Mutational analysis of a minibinder against a CoA-binding protein

The target was a CoA-binding protein from Alphaproteobacteria, or possibly one domain of it. Its site spanned helices and loops, with hydrophobic side chains lying among lysines and arginines.

Target sequence: MTTFSARTALPDDPKELIGNLFRRVHTIAVIGASTNPMRASNYVMEYLQQRGYRTIPVNPMLQGTTLHGETVFGRLADVSAPVDMVDIFRNSEAAGEAIDEAIAERDRLRLWAVWTQLGVINEPAKRRAEAAGLAVVMDRCPKIEYPRLFGSRSRAEIAGD

Starting 94-residue minibinder: DKKLRKKIKKRLKKDLEEVMKEVAKDHPKLSKKELKKIKKILKKYAKIFLKFVMKNGLGFLIPSPDDDDINEGEVNLKIQFQSGMFYIVGALLQ

This is the structural model for those sequences.
Amino acid sequence: MTTFSARTALPDDPKELIGNLFRRVHTIAVIGASTNPMRASNYVMEYLQQRGYRTIPVNPMLQGTTLHGETVFGRLADVSAPVDMVDIFRNSEAAGEAIDEAIAERDRLRLWAVWTQLGVINEPAKRRAEAAGLAVVMDRCPKIEYPRLFGSRSRAEIAGD
Amino acid sequence: DKKLRKKIKKRLKKDLEEVMKEVAKDHPKLSKKELKKIKKILKKYAKIFLKFVMKNGLGFLIPSPDDDDINEGEVNLKIQFQSGMFYIVGALLQ
Repeated sequence: MTTFSARTALPDDPKELIGNLFRRVHTIAVIGASTNPMRASNYVMEYLQQRGYRTIPVNPMLQGTTLHGETVFGRLADVSAPVDMVDIFRNSEAAGEAIDEAIAERDRLRLWAVWTQLGVINEPAKRRAEAAGLAVVMDRCPKIEYPRLFGSRSRAEIAGD
Repeated sequence: DKKLRKKIKKRLKKDLEEVMKEVAKDHPKLSKKELKKIKKILKKYAKIFLKFVMKNGLGFLIPSPDDDDINEGEVNLKIQFQSGMFYIVGALLQ
């Protein structure tokens, strides 16, 4: 049985949980990716790439196109392992569906974390993900939290901590 | 527009106060004098940021009634401004 990292991220302090996520995550599936540079899903994906994360855009309407140099997949089920975290830019109801998809793909992807963007709140789905052993960060933005914790440091730099 | 500039300025003041609260929480060893110095620098950044936003246009900083219940303009402003402020704080504290 695979030990889930959510159990090893025992502190409930959001700062410590988020810090551990950024240090350990490498590959992030961006759910609800967009070509519009004014949408958070676009510029946050780019920001994460610039920090050194592998980002995999997922959007059925953009399948097969290229976004920030990455091939866009239509579904999370189509993405190859590993994917450490999903970063969800869907409305709160659709985020519930995206979280359930992440739970269903968890073992195949070796997925251990779920993140939802500012304004994306689904407490029942959060509880299902946590019951499935996933770490959950909800209603936050990686482009705010990362510099708050690490300033300008790259993923490679913070991983050596 | 003068109305829009006032609205954005009020939002930036709120975001600055939020960031300063988080900085104080994250760095309990900082003195009141050090926090005041950081706040002064962030206020200078806020003025530059406001000028940039007003000069270059803002996309949809005004609420859109047809979106997924998320005010993308307000969210975008918060993300861009707060990420910049935390970047500055990180550089000052390294």

Initially, the binder's third helix set I79 against target Y43, L118, C141 and K143, and F86 against target I144, P147 and R148, while its first helix contributed salt bridges. All structures and effects were computed, and none was confirmed experimentally. Each variant was made from the baseline, the best design up to that point. Residues belong to the binder unless marked as the target's.

1. Introducing I8V+N76W increased predicted affinity, and this variant became the baseline. In the third helix, N76 had hydrogen-bonded to target Y43 and the backbone of target M38, whereas W76 lay against both residues in a shifted pose. Burial of nonpolar surface may have outweighed the lost bonds. Position 8 made no steady contact, although neither mutation was tested alone.

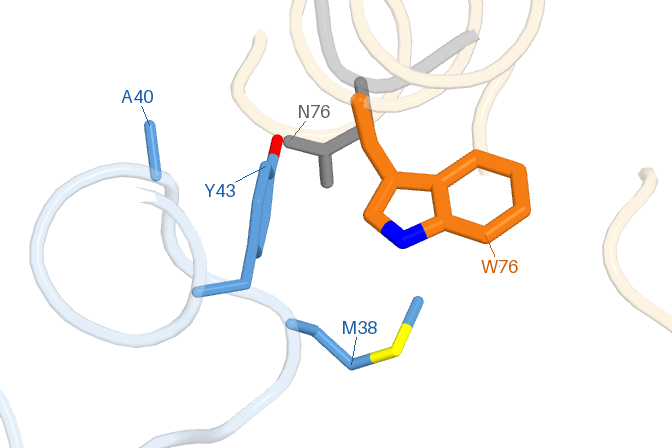
N76W beside target M38, A40 and Y43, with the old side chain gray, the new one orange and target residues blue. These views use one predicted model apiece and draw its polar contacts as dashes; only those that persist from model to model count as bonds in the text.

2. Predicted binding by the E72R+Y87R variant resembled that of the baseline, which was retained. E72 had rested against target R39, and R72 put a like charge near it. Further along the third helix, R87 gave up the tyrosine's contacts with target G151 and S152 and only grazed target P147. Neither original side chain appeared essential.

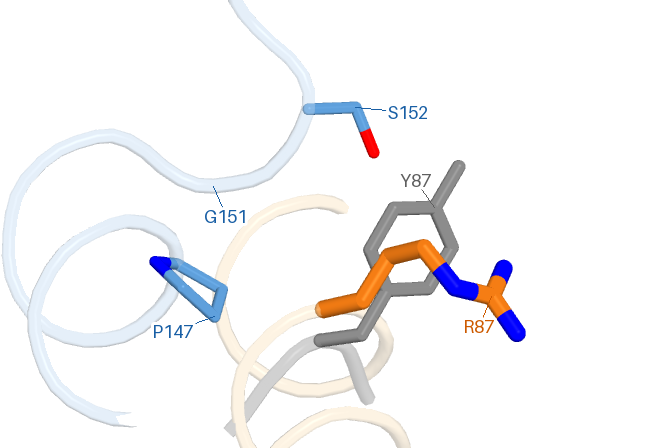
Y87R beside target P147, G151 and S152.

3. Following L61Y+I79L, the target was predicted to be bound far worse than by the baseline. Position 61, in the second helix, made no steady contact before or after. L79 kept target Y43 and K143 and reached I144, but lost target L118 and C141. The pose shifted, and W76 left target M38 and Y43. The site may favor isoleucine's β-branched shape, although L61Y could have contributed.

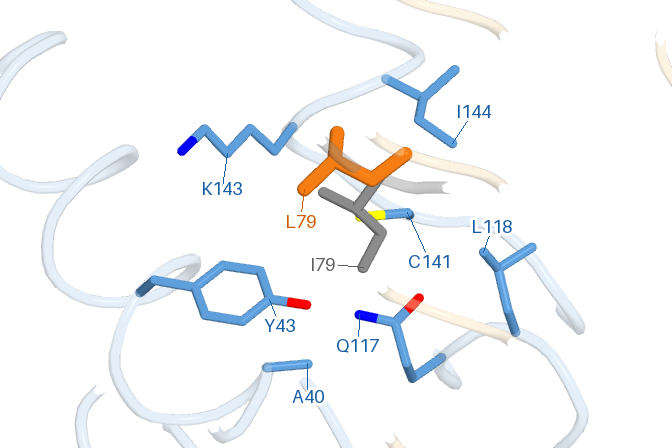
I79L among target Y43, L118, C141, K143 and I144.

4. When the binder carried Q80N+Y87E, its computed affinity held steady, and the baseline stood. The shorter amide of N80 preserved the hydrogen bond to target K143. E87 only brushed target Y47, R51, P147 and G151, forming no salt bridge that might have rewarded its charge.

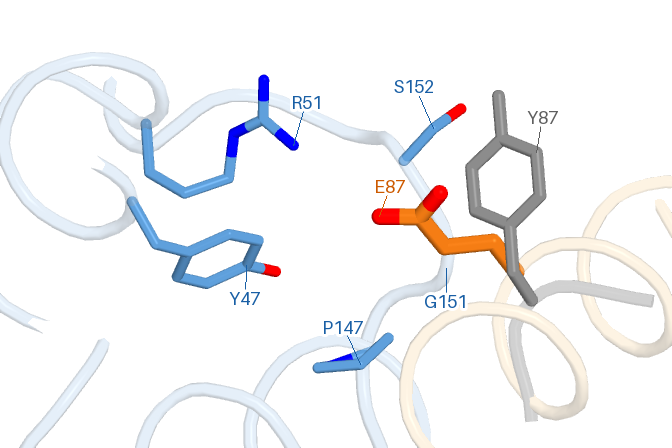
Y87E near target Y47, R51, P147, G151 and S152.

5. With E72R+I79M, modelled binding went down sharply. R72 lost contact with target R39, while the flexible M79 lay against target A40, Y43 and C141 but no longer met target L118 or K143. Because E72R had been tolerated in variant 2, I79M was the likelier cause, suggesting that hydrophobicity alone was insufficient here.

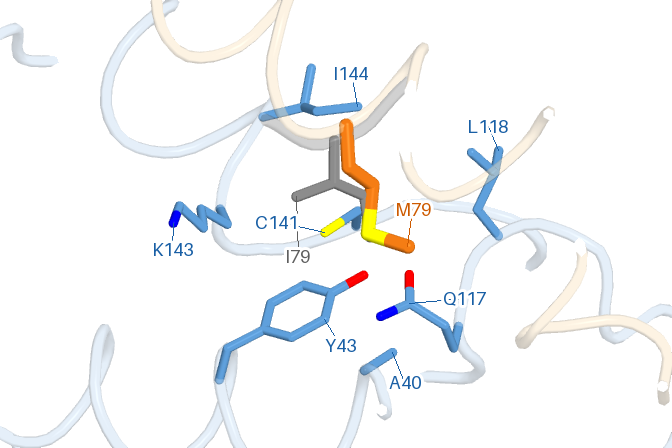
I79M among target A40, Y43, L118, C141 and K143.

6. Introducing W76N+F86Y+Y87E left predicted affinity essentially unchanged, and the variant was set aside. N76 regained its hydrogen bond to target Y43, Y86 kept the phenylalanine's partners, and E87 skimmed target Y47 and P147. The pose shifted, bringing loop residue I70 against target F89 and V120. Those contacts or F86Y may have offset the missing tryptophan, or W76 mattered less than variant 1 suggested.

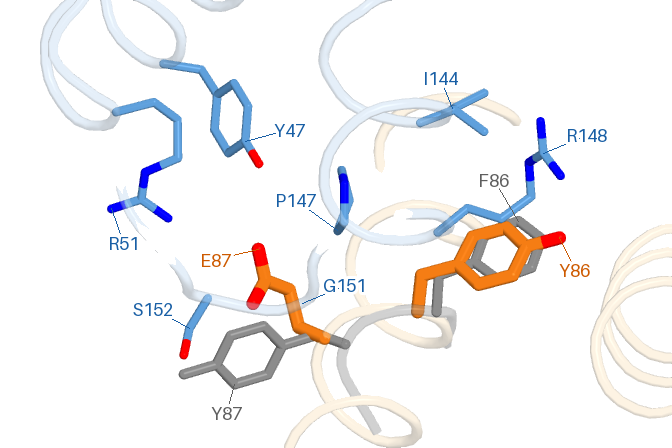
F86Y+Y87E near target Y47, I144, P147 and R148.

7. Computed binding by the Q80N+S83A variant resembled that of the baseline, which stayed in place. N80 again hydrogen-bonded to target K143. A83 still touched that lysine but, lacking a hydroxyl, lost the bond to its backbone. That bond seemed dispensable, although new hydrogen bonds between D69 and target S92 may have compensated.

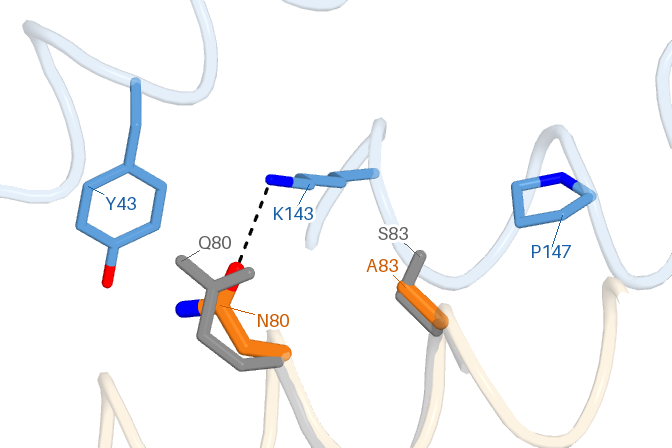
Q80N+S83A beside target Y43, K143 and P147.

8. Following E72D+S83P+F86I, the target was expected to be bound far worse. The original residues had engaged target R39, K143 and the I144/P147/R148 surface, respectively, but the variant could not be placed reliably, so its contacts were unknown. Proline may have disrupted the third helix, and isoleucine may have substituted poorly for a ring.

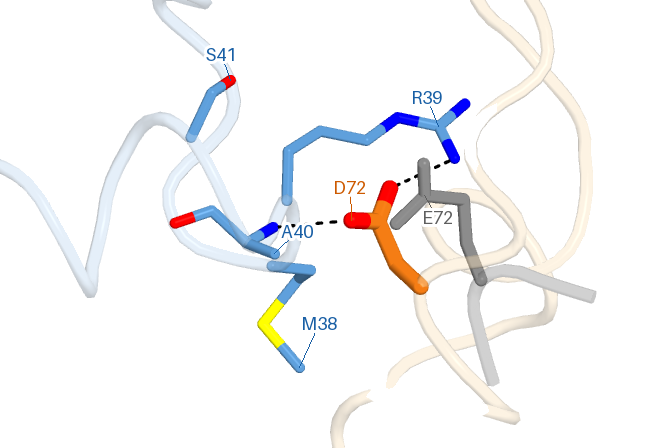
E72D near target M38, R39, A40 and S41.

9. When the binder carried Q82W+S83Y+F86Q, its predicted affinity fell. Q86 made no steady contact, while W82 spread from target I144 onto target P147 and R148, the surface F86 had covered. Y83 kept the serine's interactions with target K143. As the pose shifted, W76 lost target M38 and I79 lost target L118, so relocating the aromatic bulk may have unseated the helix.

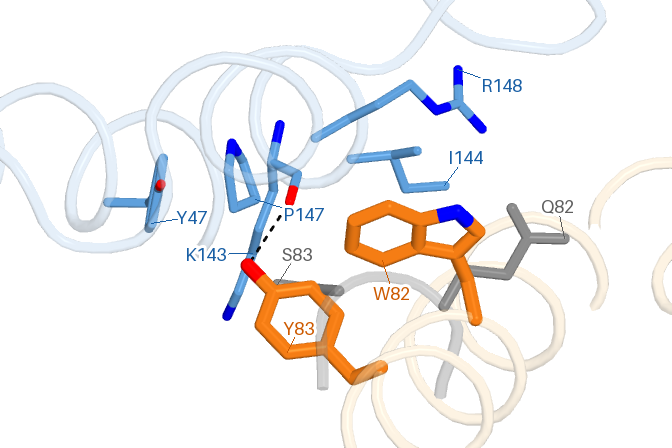
Q82W+S83Y beside target Y47, K143, I144, P147 and R148.

10. With E22D+S83N+Y87K, computed binding dropped steeply. E22 had formed a salt bridge with target R148, S83 had bonded to target K143, and Y87 had met target G151 and S152. No dependable arrangement emerged for the variant, so contacts could not explain the loss. The shorter acid may have reached the arginine less well.

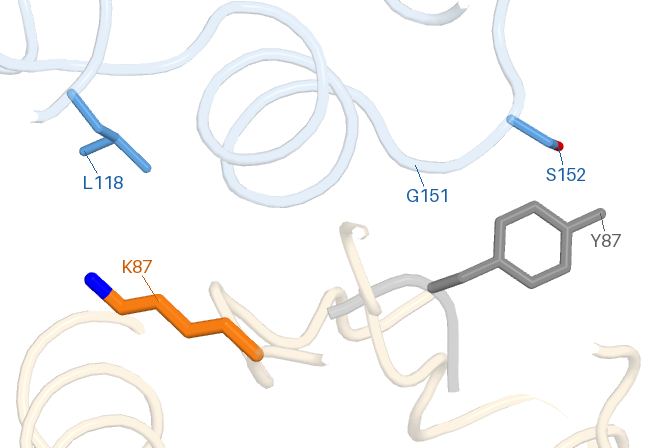
Y87K, overlaid on the baseline pose, with target L118, G151 and S152.

11. Introducing L58F+L61I+E72F left modelled affinity about the same, and the baseline was kept. F58 and I61 brought previously unengaged second-helix positions against target M38, while F72 retained only glancing contact with target R39. The added hydrophobic contact yielded no evident net benefit.

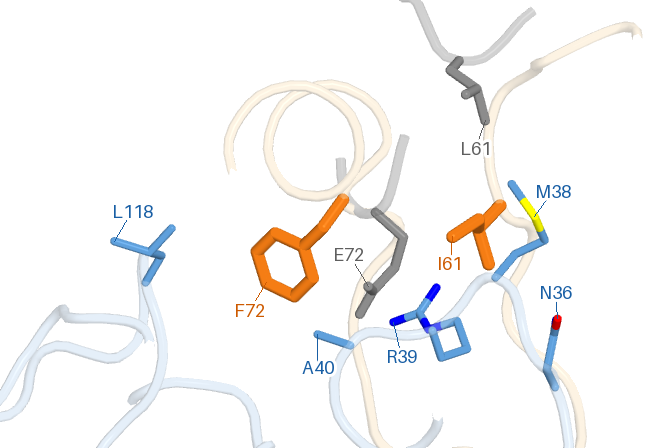
L61I+E72F near target N36, M38, R39 and A40.

12. Predicted binding by the E22Q+F86Y+G90D variant surpassed that of the baseline, and all three mutations were carried forward. Q22 lay against target R148 without the former salt bridge, and Y86 still covered target I144, P147 and R148. D90 reached target G151, where glycine had made no steady contact. Extending the third helix's footprint may have helped, but no mutation could be credited alone.

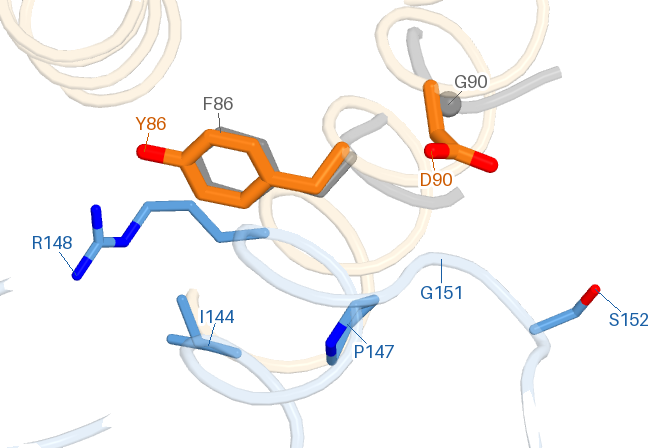
F86Y+G90D beside target I144, P147, R148, G151 and S152.

13. Following F52K+V75I, the target was predicted to be bound about as well as by the new baseline, which remained. Position 52, in the second helix, had no steady contact in either form. V75 had only skirted target A40, Y43 and L118, and the larger I75 settled against target L118 without apparent gain.

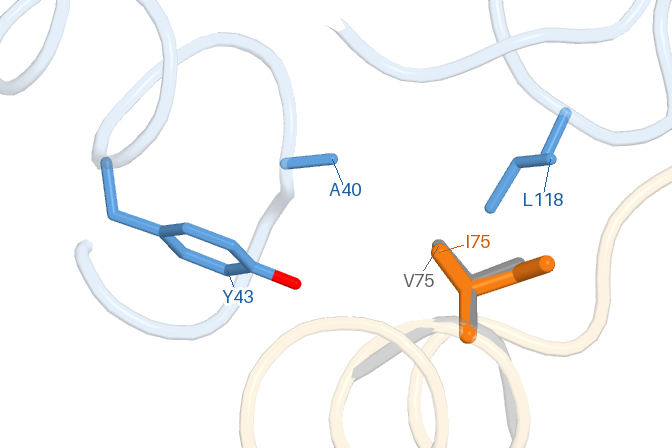
V75I beside target A40, Y43 and L118.

14. When the binder carried D68Y+I79W, its expected affinity fell greatly. Loop residue D68 had merely grazed target R39 and N91, whereas I79 had nestled among target Y43, L118, C141, K143 and I144. The variant's placement was too uncertain to assign contacts. Tryptophan was plausibly too large for that space, though D68Y could not be excluded.

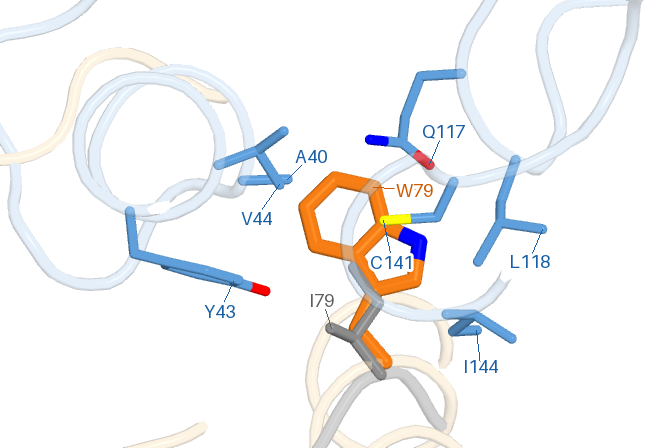
I79W, overlaid on the baseline pose, among target Y43, L118, C141 and I144.

15. With D69M+I70V, predicted binding stayed put, as did the baseline. D69 had lightly touched target N91, S92 and G119, while M69 stretched across target F89, R90, Q117 and V120. The smaller V70 lost target G119, so gains and losses in this loop may have cancelled.

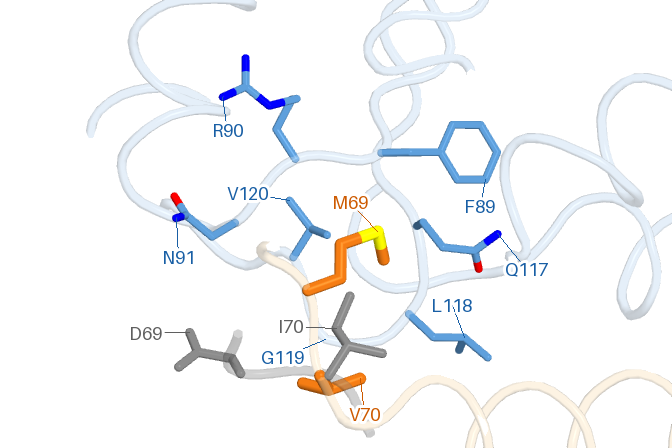
D69M+I70V near target F89, R90, Q117, G119 and V120, with the baseline overlaid on the new pose.

The best design overall was variant 12, which carried I8V+E22Q+N76W+F86Y+G90D. It was predicted to bind far better than the starting design, through a confidently modelled interface.

Final sequence: DKKLRKKVKKRLKKDLEEVMKQVAKDHPKLSKKELKKIKKILKKYAKIFLKFVMKNGLGFLIPSPDDDDINEGEVWLKIQFQSGMYYIVDALLQ

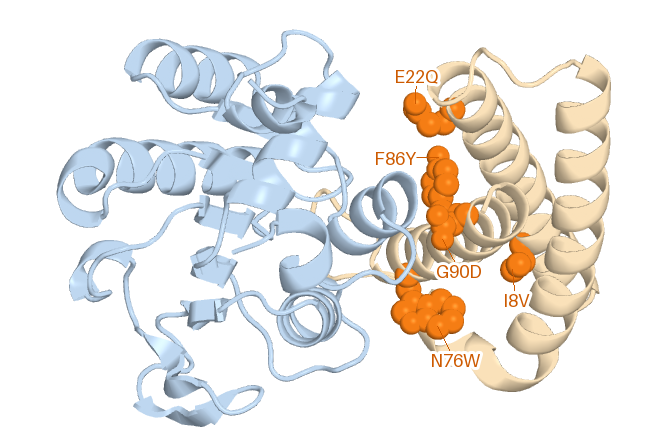
The final complex, with the target pale blue, the binder pale orange and side chains differing from the start as orange spheres.

Taken together, the predictions favored an interface carried by the third helix and centered on isoleucine at position 79, fitted against target Y43, L118, C141, K143 and I144. They also favored an aromatic ring at 86 over target I144, P147 and R148 and, less certainly, tryptophan at 76 against target M38 and Y43. Glutamine at 22 and aspartate at 90 were favored only as part of a combination. Position 80 accepted either amide, 83 accepted small serine or alanine, and 72 and 87 tolerated varied chemistry. The changes to avoid, each seen only alongside others, were leucine, methionine or tryptophan at 79, loss of the ring at 86, and proline or larger side chains at 83.